A histidine on a loop, in the company of aromatic and aliphatic side chains, marks the site considered here on the ascorbate-specific PTS system EIIA component from Spirochaetaceae. The binder is a helical minibinder of 78 residues. All structures and binding effects described here are computed, not measured.

Target sequence: MPSFVQRLVDAGTVATGVAARDWEEAIRSGGKMMVDAGLCESRYIDAIIENHKNFGPYFIVAPGIAMPHAKPENGVLKTGYAFVMLHTPVAFGDEENDPVDMLIFAGAVNREEHNEEVVAQVAELCDSDEYIGRLRASSNRDEVIAVLKDFDRAFQAGELE

Starting binder: MELLERLAERLKQLAMKAETDPEAREEYLRVFEAFAKEVEKQEKKEEEEGLSEEESAELGMYQPIYVKSYFRYRMLRR

Structure prediction before any mutation:
């Protein structure tokens, strides 16, 4: 099974310096990458936005980090991710974790894969203060990819704390 | 569904306190594990037997709570 990082690299869904005026613009920008890569239909992105409007900022999962997602049946075509660093942090309405500068979009083709793999793999990265810090210090797409690949190597080798 | 509601409410009550109080932390961990098991049980029931439209919508409302609580659970376990 491809790792979280391998899926990002294979799909080419990594962007840095992304400008967005608010949370909805940020979601649509990263969502377009998912759609263009064939990972989901546009209605999946619409569902993410509707969930935020209806349930509040539930996918703001750590300080400054969002994991935008919706249900598999909302239009996921292929399990995959998109990684977005915002140029300027944006408020999503989470008093605890705002503002957000890092978005890790996730889509799983079914509920089992979502619960058991997708959420868990994103959480492994978010738990790593070293790698999150290195990602935030990155200046461009190539640097982000290099950090992600180093994370993946360390994770596969059992070297993470 | 009443169990999910109780567990979710308890997680909400404990969330802030669990960061600084060892007893609240331990309770949060136990409650989350129970909540996660119950979510899984209801999702399997939905797939195998079906739920009413109202029950399915209510179950869907717990997915956001599950995701947020899962990340807190991992942070507290560290």

Each variant makes replacements in the binder and is compared with the parent sequence, the best design up to that point.

What follows from Glu46→Pro with Arg78→Met? Binder Glu46, in helix 2, forms a salt bridge with target Arg111. The terminal Arg78 rests against target Asp127, hydrogen-bonds to its backbone and pairs with Asp129.

Prediction: Computed binding goes down. Pro46 has no lasting partner, and Met78 only grazes Asp127. Lost polar contacts or a proline straining the helix could be responsible, and the two replacements cannot be judged separately.

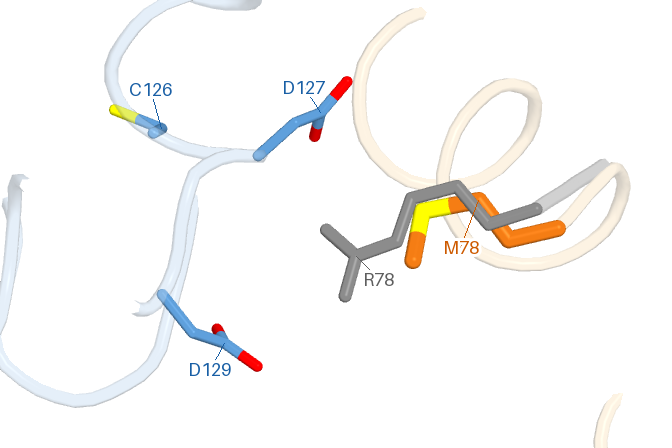
Arg78→Met near Cys126, Asp127 and Asp129, with the old side chain gray, the new one orange and target residues blue. In every panel, a dashed line is a polar contact in that particular model; the text follows the consensus of the predictions, so the two can differ.

Can aromatic rings serve at the binder's end, as Arg74→Tyr and Arg78→Phe? Arg74, in helix 3, lies against target Ala123 and pairs with Glu124 and Asp127, while Arg78 engages Asp127 and Asp129.

Prediction: This variant is expected to be a much weaker binder. It cannot be placed reliably on the target, so its contacts are unknown. Removing two positive charges from an acidic patch is a plausible cause.

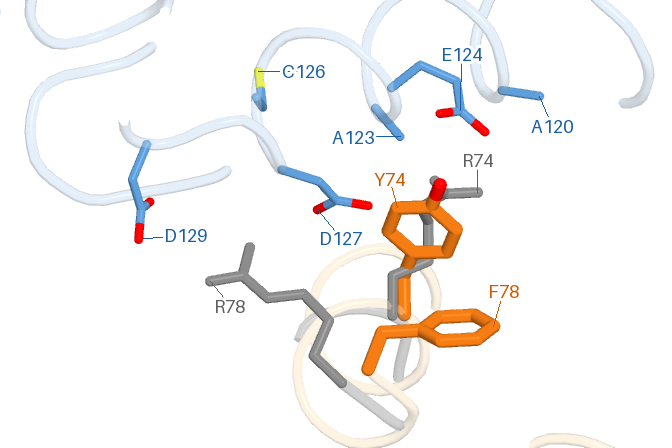
Arg74→Tyr and Arg78→Phe, laid onto the parent's pose, near target Ala123, Glu124, Asp127 and Asp129.

How does Phe71→Ile fare? The binder's ring projects from helix 3 into a hydrophobic pocket of target Val61, Met67, Val122, Ala123 and Cys126.

Prediction: The modelled interface deteriorates. Ile71 reaches only Ala123, the binder shifts, and its Val67 leaves target His69. Isoleucine is hydrophobic too, but probably too short to fill the pocket.

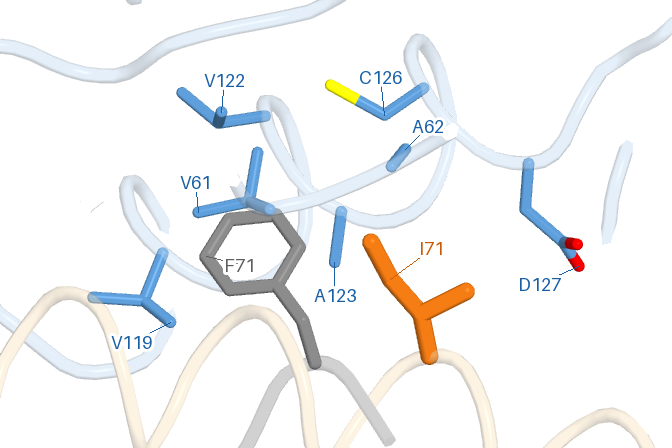
Phe71→Ile among target Val61, Val122, Ala123 and Cys126.

What does Pro64→Met do? Binder Pro64 sits within helix 3, against target Phe55 and Tyr58.

Prediction: Computed binding goes up sharply, and this variant becomes the parent sequence. Met64 keeps both aromatic partners and adds target Asn51, while binder Glu43 takes over the Arg111 salt bridge from Glu46. A longer hydrophobic side chain likely covers the patch better, and removing proline may steady the helix.

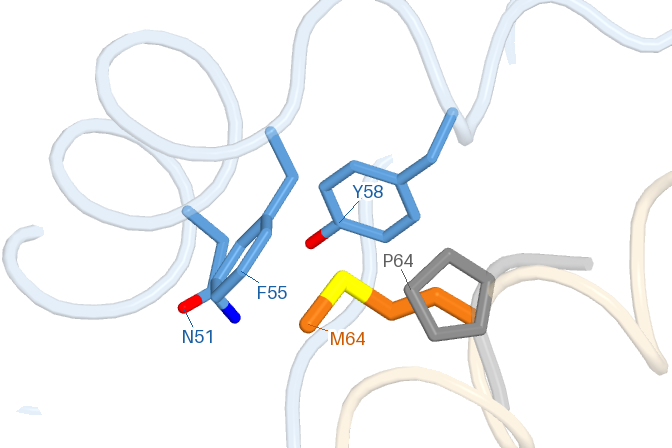
Pro64→Met beside target Asn51, Phe55 and Tyr58.

What happens with Met16→Arg and Tyr66→Trp together? Met16, in helix 1, just brushes target Glu96, and Tyr66, in helix 3, hardly reaches target Asn115.

Prediction: The modelled interface improves, and both replacements are carried forward. Arg16 makes no persistent contact, whereas Trp66 lies across target Asn115 and Val119. The larger ring is the likelier contributor, though neither change is tested alone.

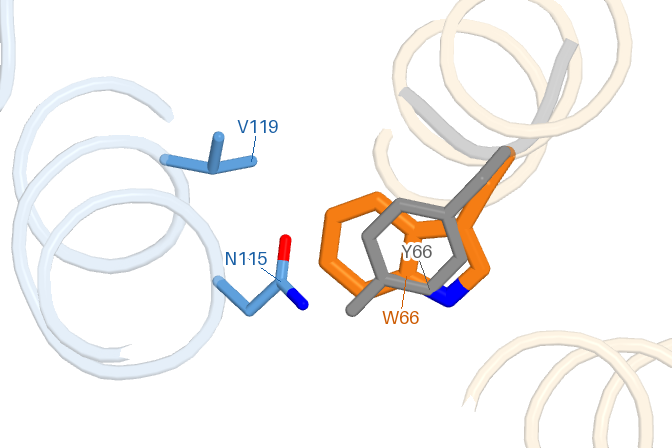
Tyr66→Trp beside target Asn115 and Val119.

Where do Glu46→Asp and Lys68→Phe lead? Glu46 now has no regular partner. Lys68, in helix 3, hydrogen-bonds to the backbone of target Pro57 and Ile60 and forms a salt bridge with Asp94.

Prediction: Computed binding falls steeply, and no dependable bound arrangement emerges. Phenylalanine offers neither the charge nor the hydrogen bonds of lysine, which probably matters more than the shortening at position 46.

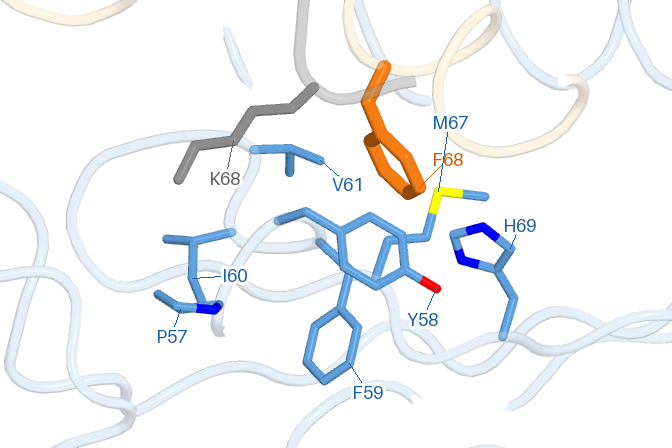
Lys68→Phe near target Pro57, Tyr58, Ile60 and His69.

What is the effect of Ala57→Lys with Met64→Leu? In helix 3, Ala57 holds no steady contact, while Met64 touches target Asn51, Phe55 and Tyr58.

Prediction: This variant is expected to be a stronger binder, and both replacements join the parent sequence. Leu64 keeps those partners and adds target His69, while Lys57 merely skims Phe55. Binder Met61 settles against Phe55, and the backbone of binder Ser56 hydrogen-bonds to target Lys71. Branched leucine may fit the aromatic patch more snugly, but a contribution from Lys57 cannot be excluded.

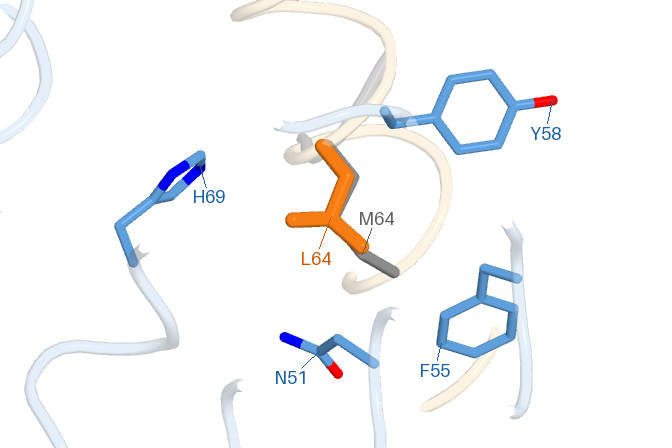
Met64→Leu among target Asn51, Phe55, Tyr58 and His69.

How do Leu64→Lys and Tyr70→Trp compare with the parent sequence? Leu64 occupies the patch just described, and Tyr70, also in helix 3, covers target Val119, Ala120 and Ala123.

Prediction: The modelled interface deteriorates badly. Lys64 loses target His69, Trp70 retains only Val119, and binder Lys68 gives up its hydrogen bond to target Ile60. A charge in a largely nonpolar patch and an oversized ring may each play a part.

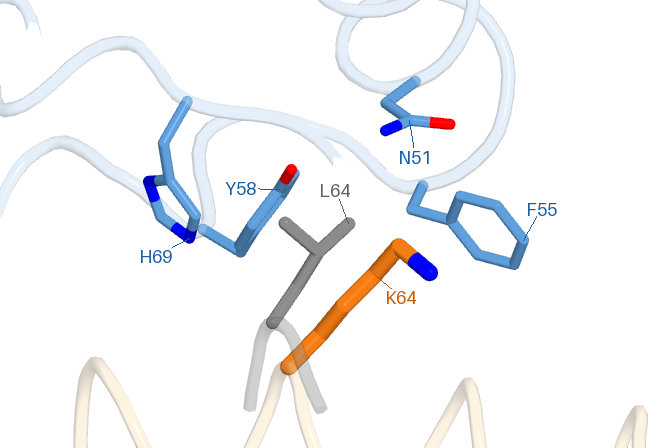
Leu64→Lys with target Asn51, Phe55, Tyr58 and His69.

What about Ile65→Tyr, at a helix 3 position that leans on target Tyr58?

Prediction: Predicted binding is weaker. Tyr65 keeps that contact and hydrogen-bonds to the backbone of target Phe55, but binder Leu64 parts from His69, and binder Glu43 and Ser56 lose their hydrogen bonds. Making room for the ring seems to cost more than the new bond returns.

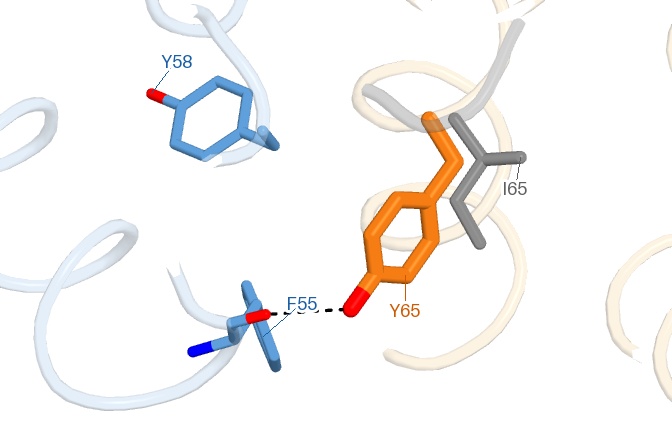
Ile65→Tyr beside target Phe55 and Tyr58.

What comes of Arg78→Lys? In this parent sequence, the terminal arginine touches target Asp127 and hydrogen-bonds to its backbone.

Prediction: Computed binding stays about the same, and the parent sequence keeps arginine. Lys78 preserves the hydrogen bond without the packing, suggesting that either positive residue suits this acidic edge.

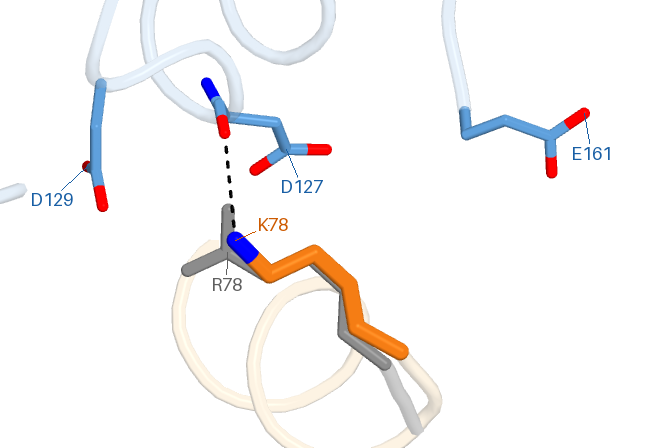
Arg78→Lys near target Asp127, Asp129 and Glu161.

How does the site respond to Leu64→Ser, where leucine meets target Asn51, Phe55, Tyr58 and His69?

Prediction: A weaker binder is expected. Ser64 makes only glancing contact with Phe55 and Tyr58. Serine is small and polar, so this single replacement supports the idea that the patch rewards hydrophobic bulk.

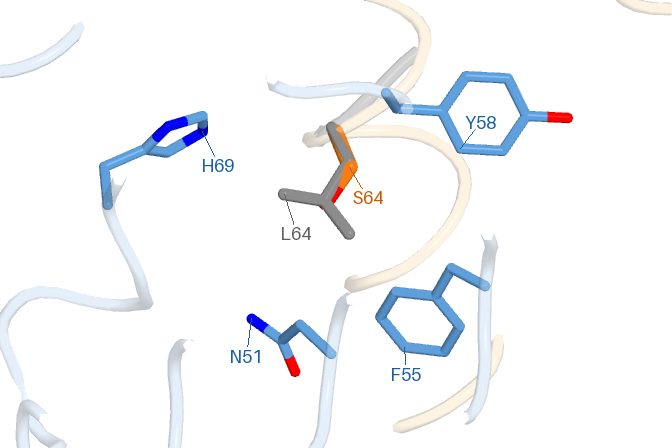
Leu64→Ser facing target Asn51, Phe55, Tyr58 and His69.

What does Val67→Tyr bring? Binder Val67 sits midway along helix 3, against target His69 and Val119.

Prediction: Predicted binding is far weaker. Tyr67 adds target Met67 and His114 and hydrogen-bonds to Asn115, but binder Glu43 loses its own bond to Asn115, and binder Trp66 leaves Val119. The ring probably crowds its neighbours, so more contacts at one position need not mean a better interface.

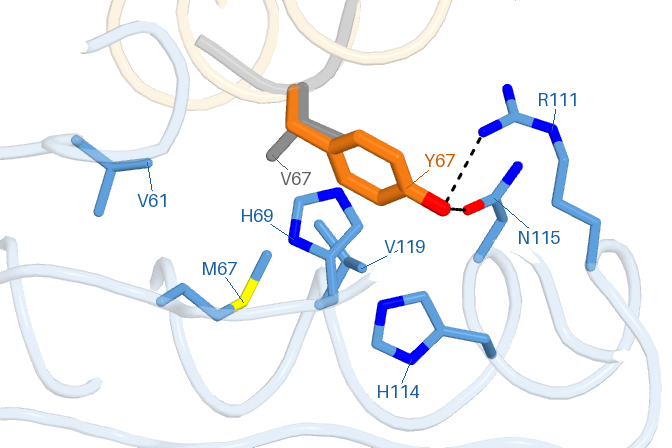
Val67→Tyr among target Met67, His69, His114, Asn115 and Val119.

What results from Leu64→His with Tyr70→Glu? Leucine lies in the aromatic patch, and tyrosine on target Val119, Ala120 and Ala123.

Prediction: Computed binding goes down a long way. His64 hydrogen-bonds to target Asn51 and the His69 backbone but loses Tyr58, and Glu70 touches only Val119. The new bonds apparently fail to repay the lost nonpolar packing, though the share of each replacement is unknown.

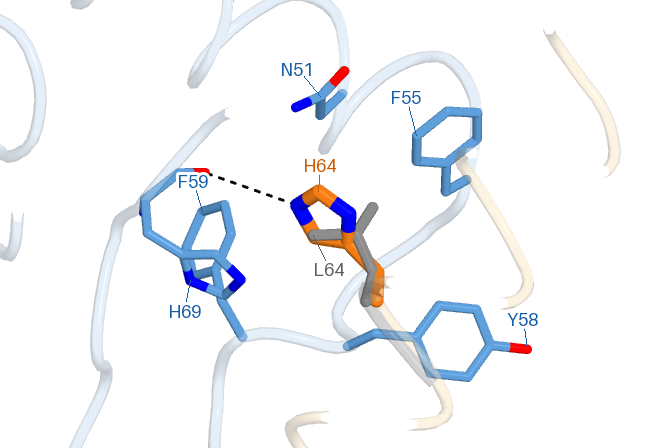
Leu64→His beside target Asn51, Phe55, Tyr58 and His69.

What does Phe71→Arg change? The binder's phenylalanine fills the pocket of target Val61, Met67, Val122, Ala123 and Cys126, close to acidic residues.

Prediction: The modelled interface deteriorates severely. Arg71 touches target Ala62, hydrogen-bonds to the Cys126 backbone and pairs with Asp127, but the former packing is gone. As with isoleucine, an unfilled pocket is the likely cost.

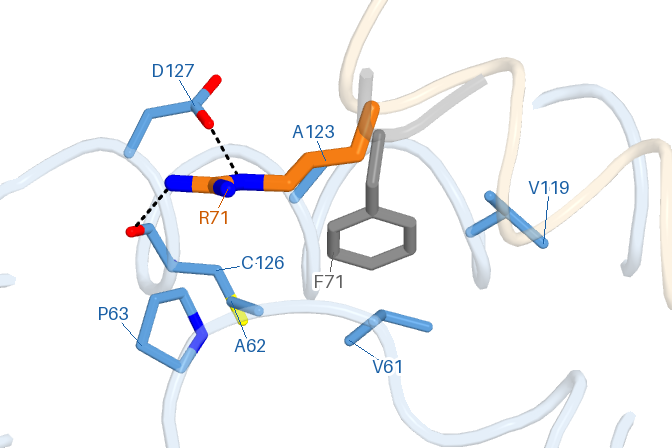
Phe71→Arg near target Val61, Ala62, Cys126 and Asp127.

How does Met61→Leu turn out? Binder Met61, in helix 3, rests on target Phe55.

Prediction: A much weaker binder is expected. Leu61 still touches Phe55, while binder Glu43 and Ser56 lose their hydrogen bonds to target Asn115 and Lys71. The contacts do not readily explain so large an effect.

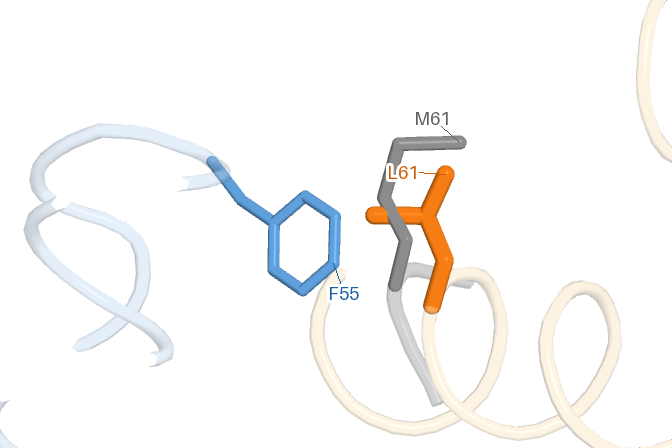
Met61→Leu beside target Phe55.

What do Ser56→Ala and Val67→Ile do together? Ser56, early in helix 3, bonds through its backbone to target Lys71, and Val67 touches target His69 and Val119.

Prediction: Computed binding goes down. Ala56 scarcely meets Lys71, Ile67 adds target His114, and binder Tyr70 slips off target Ala120. Extra bulk at position 67 may again disturb the fit, although the lost hydrogen bond could equally matter.

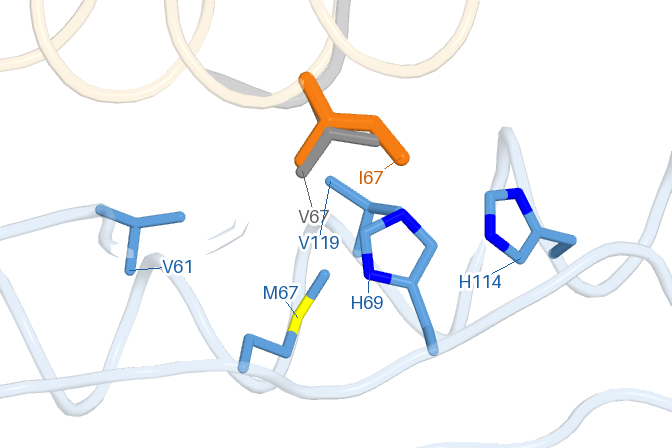
Val67→Ile among target His69, His114 and Val119.

The best design overall carries Met16→Arg, Ala57→Lys, Pro64→Leu and Tyr66→Trp. Its predicted binding is far stronger than that of the starting binder, and its interface is modelled with confidence.

Final binder: MELLERLAERLKQLARKAETDPEAREEYLRVFEAFAKEVEKQEKKEEEEGLSEEESKELGMYQLIWVKSYFRYRMLRR

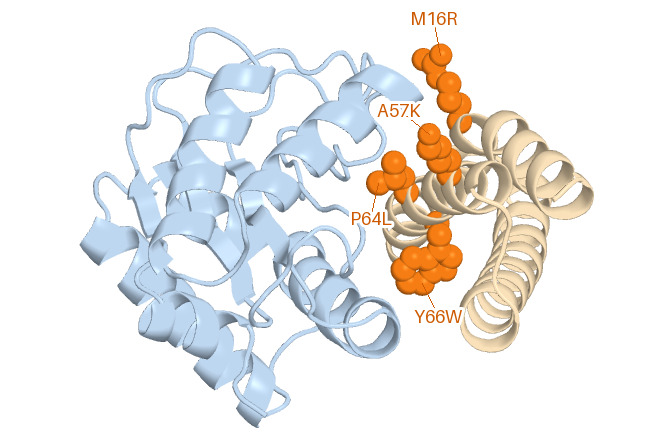
The final complex, with the target pale blue, the binder pale orange and side chains that differ from the start as orange spheres.

The predictions favor a binder whose third helix presents closely fitted hydrophobic side chains. Position 64 suits leucine or methionine against target Phe55 and Tyr58, and position 71 suits phenylalanine in the pocket around target Met67 and Val122. Between and beside them, the favored binder has a small valine at 67, methionine at 61 and, on evidence from paired replacements only, tryptophan at 66 and tyrosine at 70.

Around this core, the models favor complementary charges: binder Lys68 with target Asp94, Arg72 with target Glu96, Arg74 with target Glu124 and Asp127, Glu43 with target Arg111, and arginine or lysine at the terminus. They disfavor proline or polar residues at 64, a shorter or charged side chain at 71, added bulk at 65 or 67, leucine at 61, and aromatic rings in place of the positive residues at 68, 74 and 78.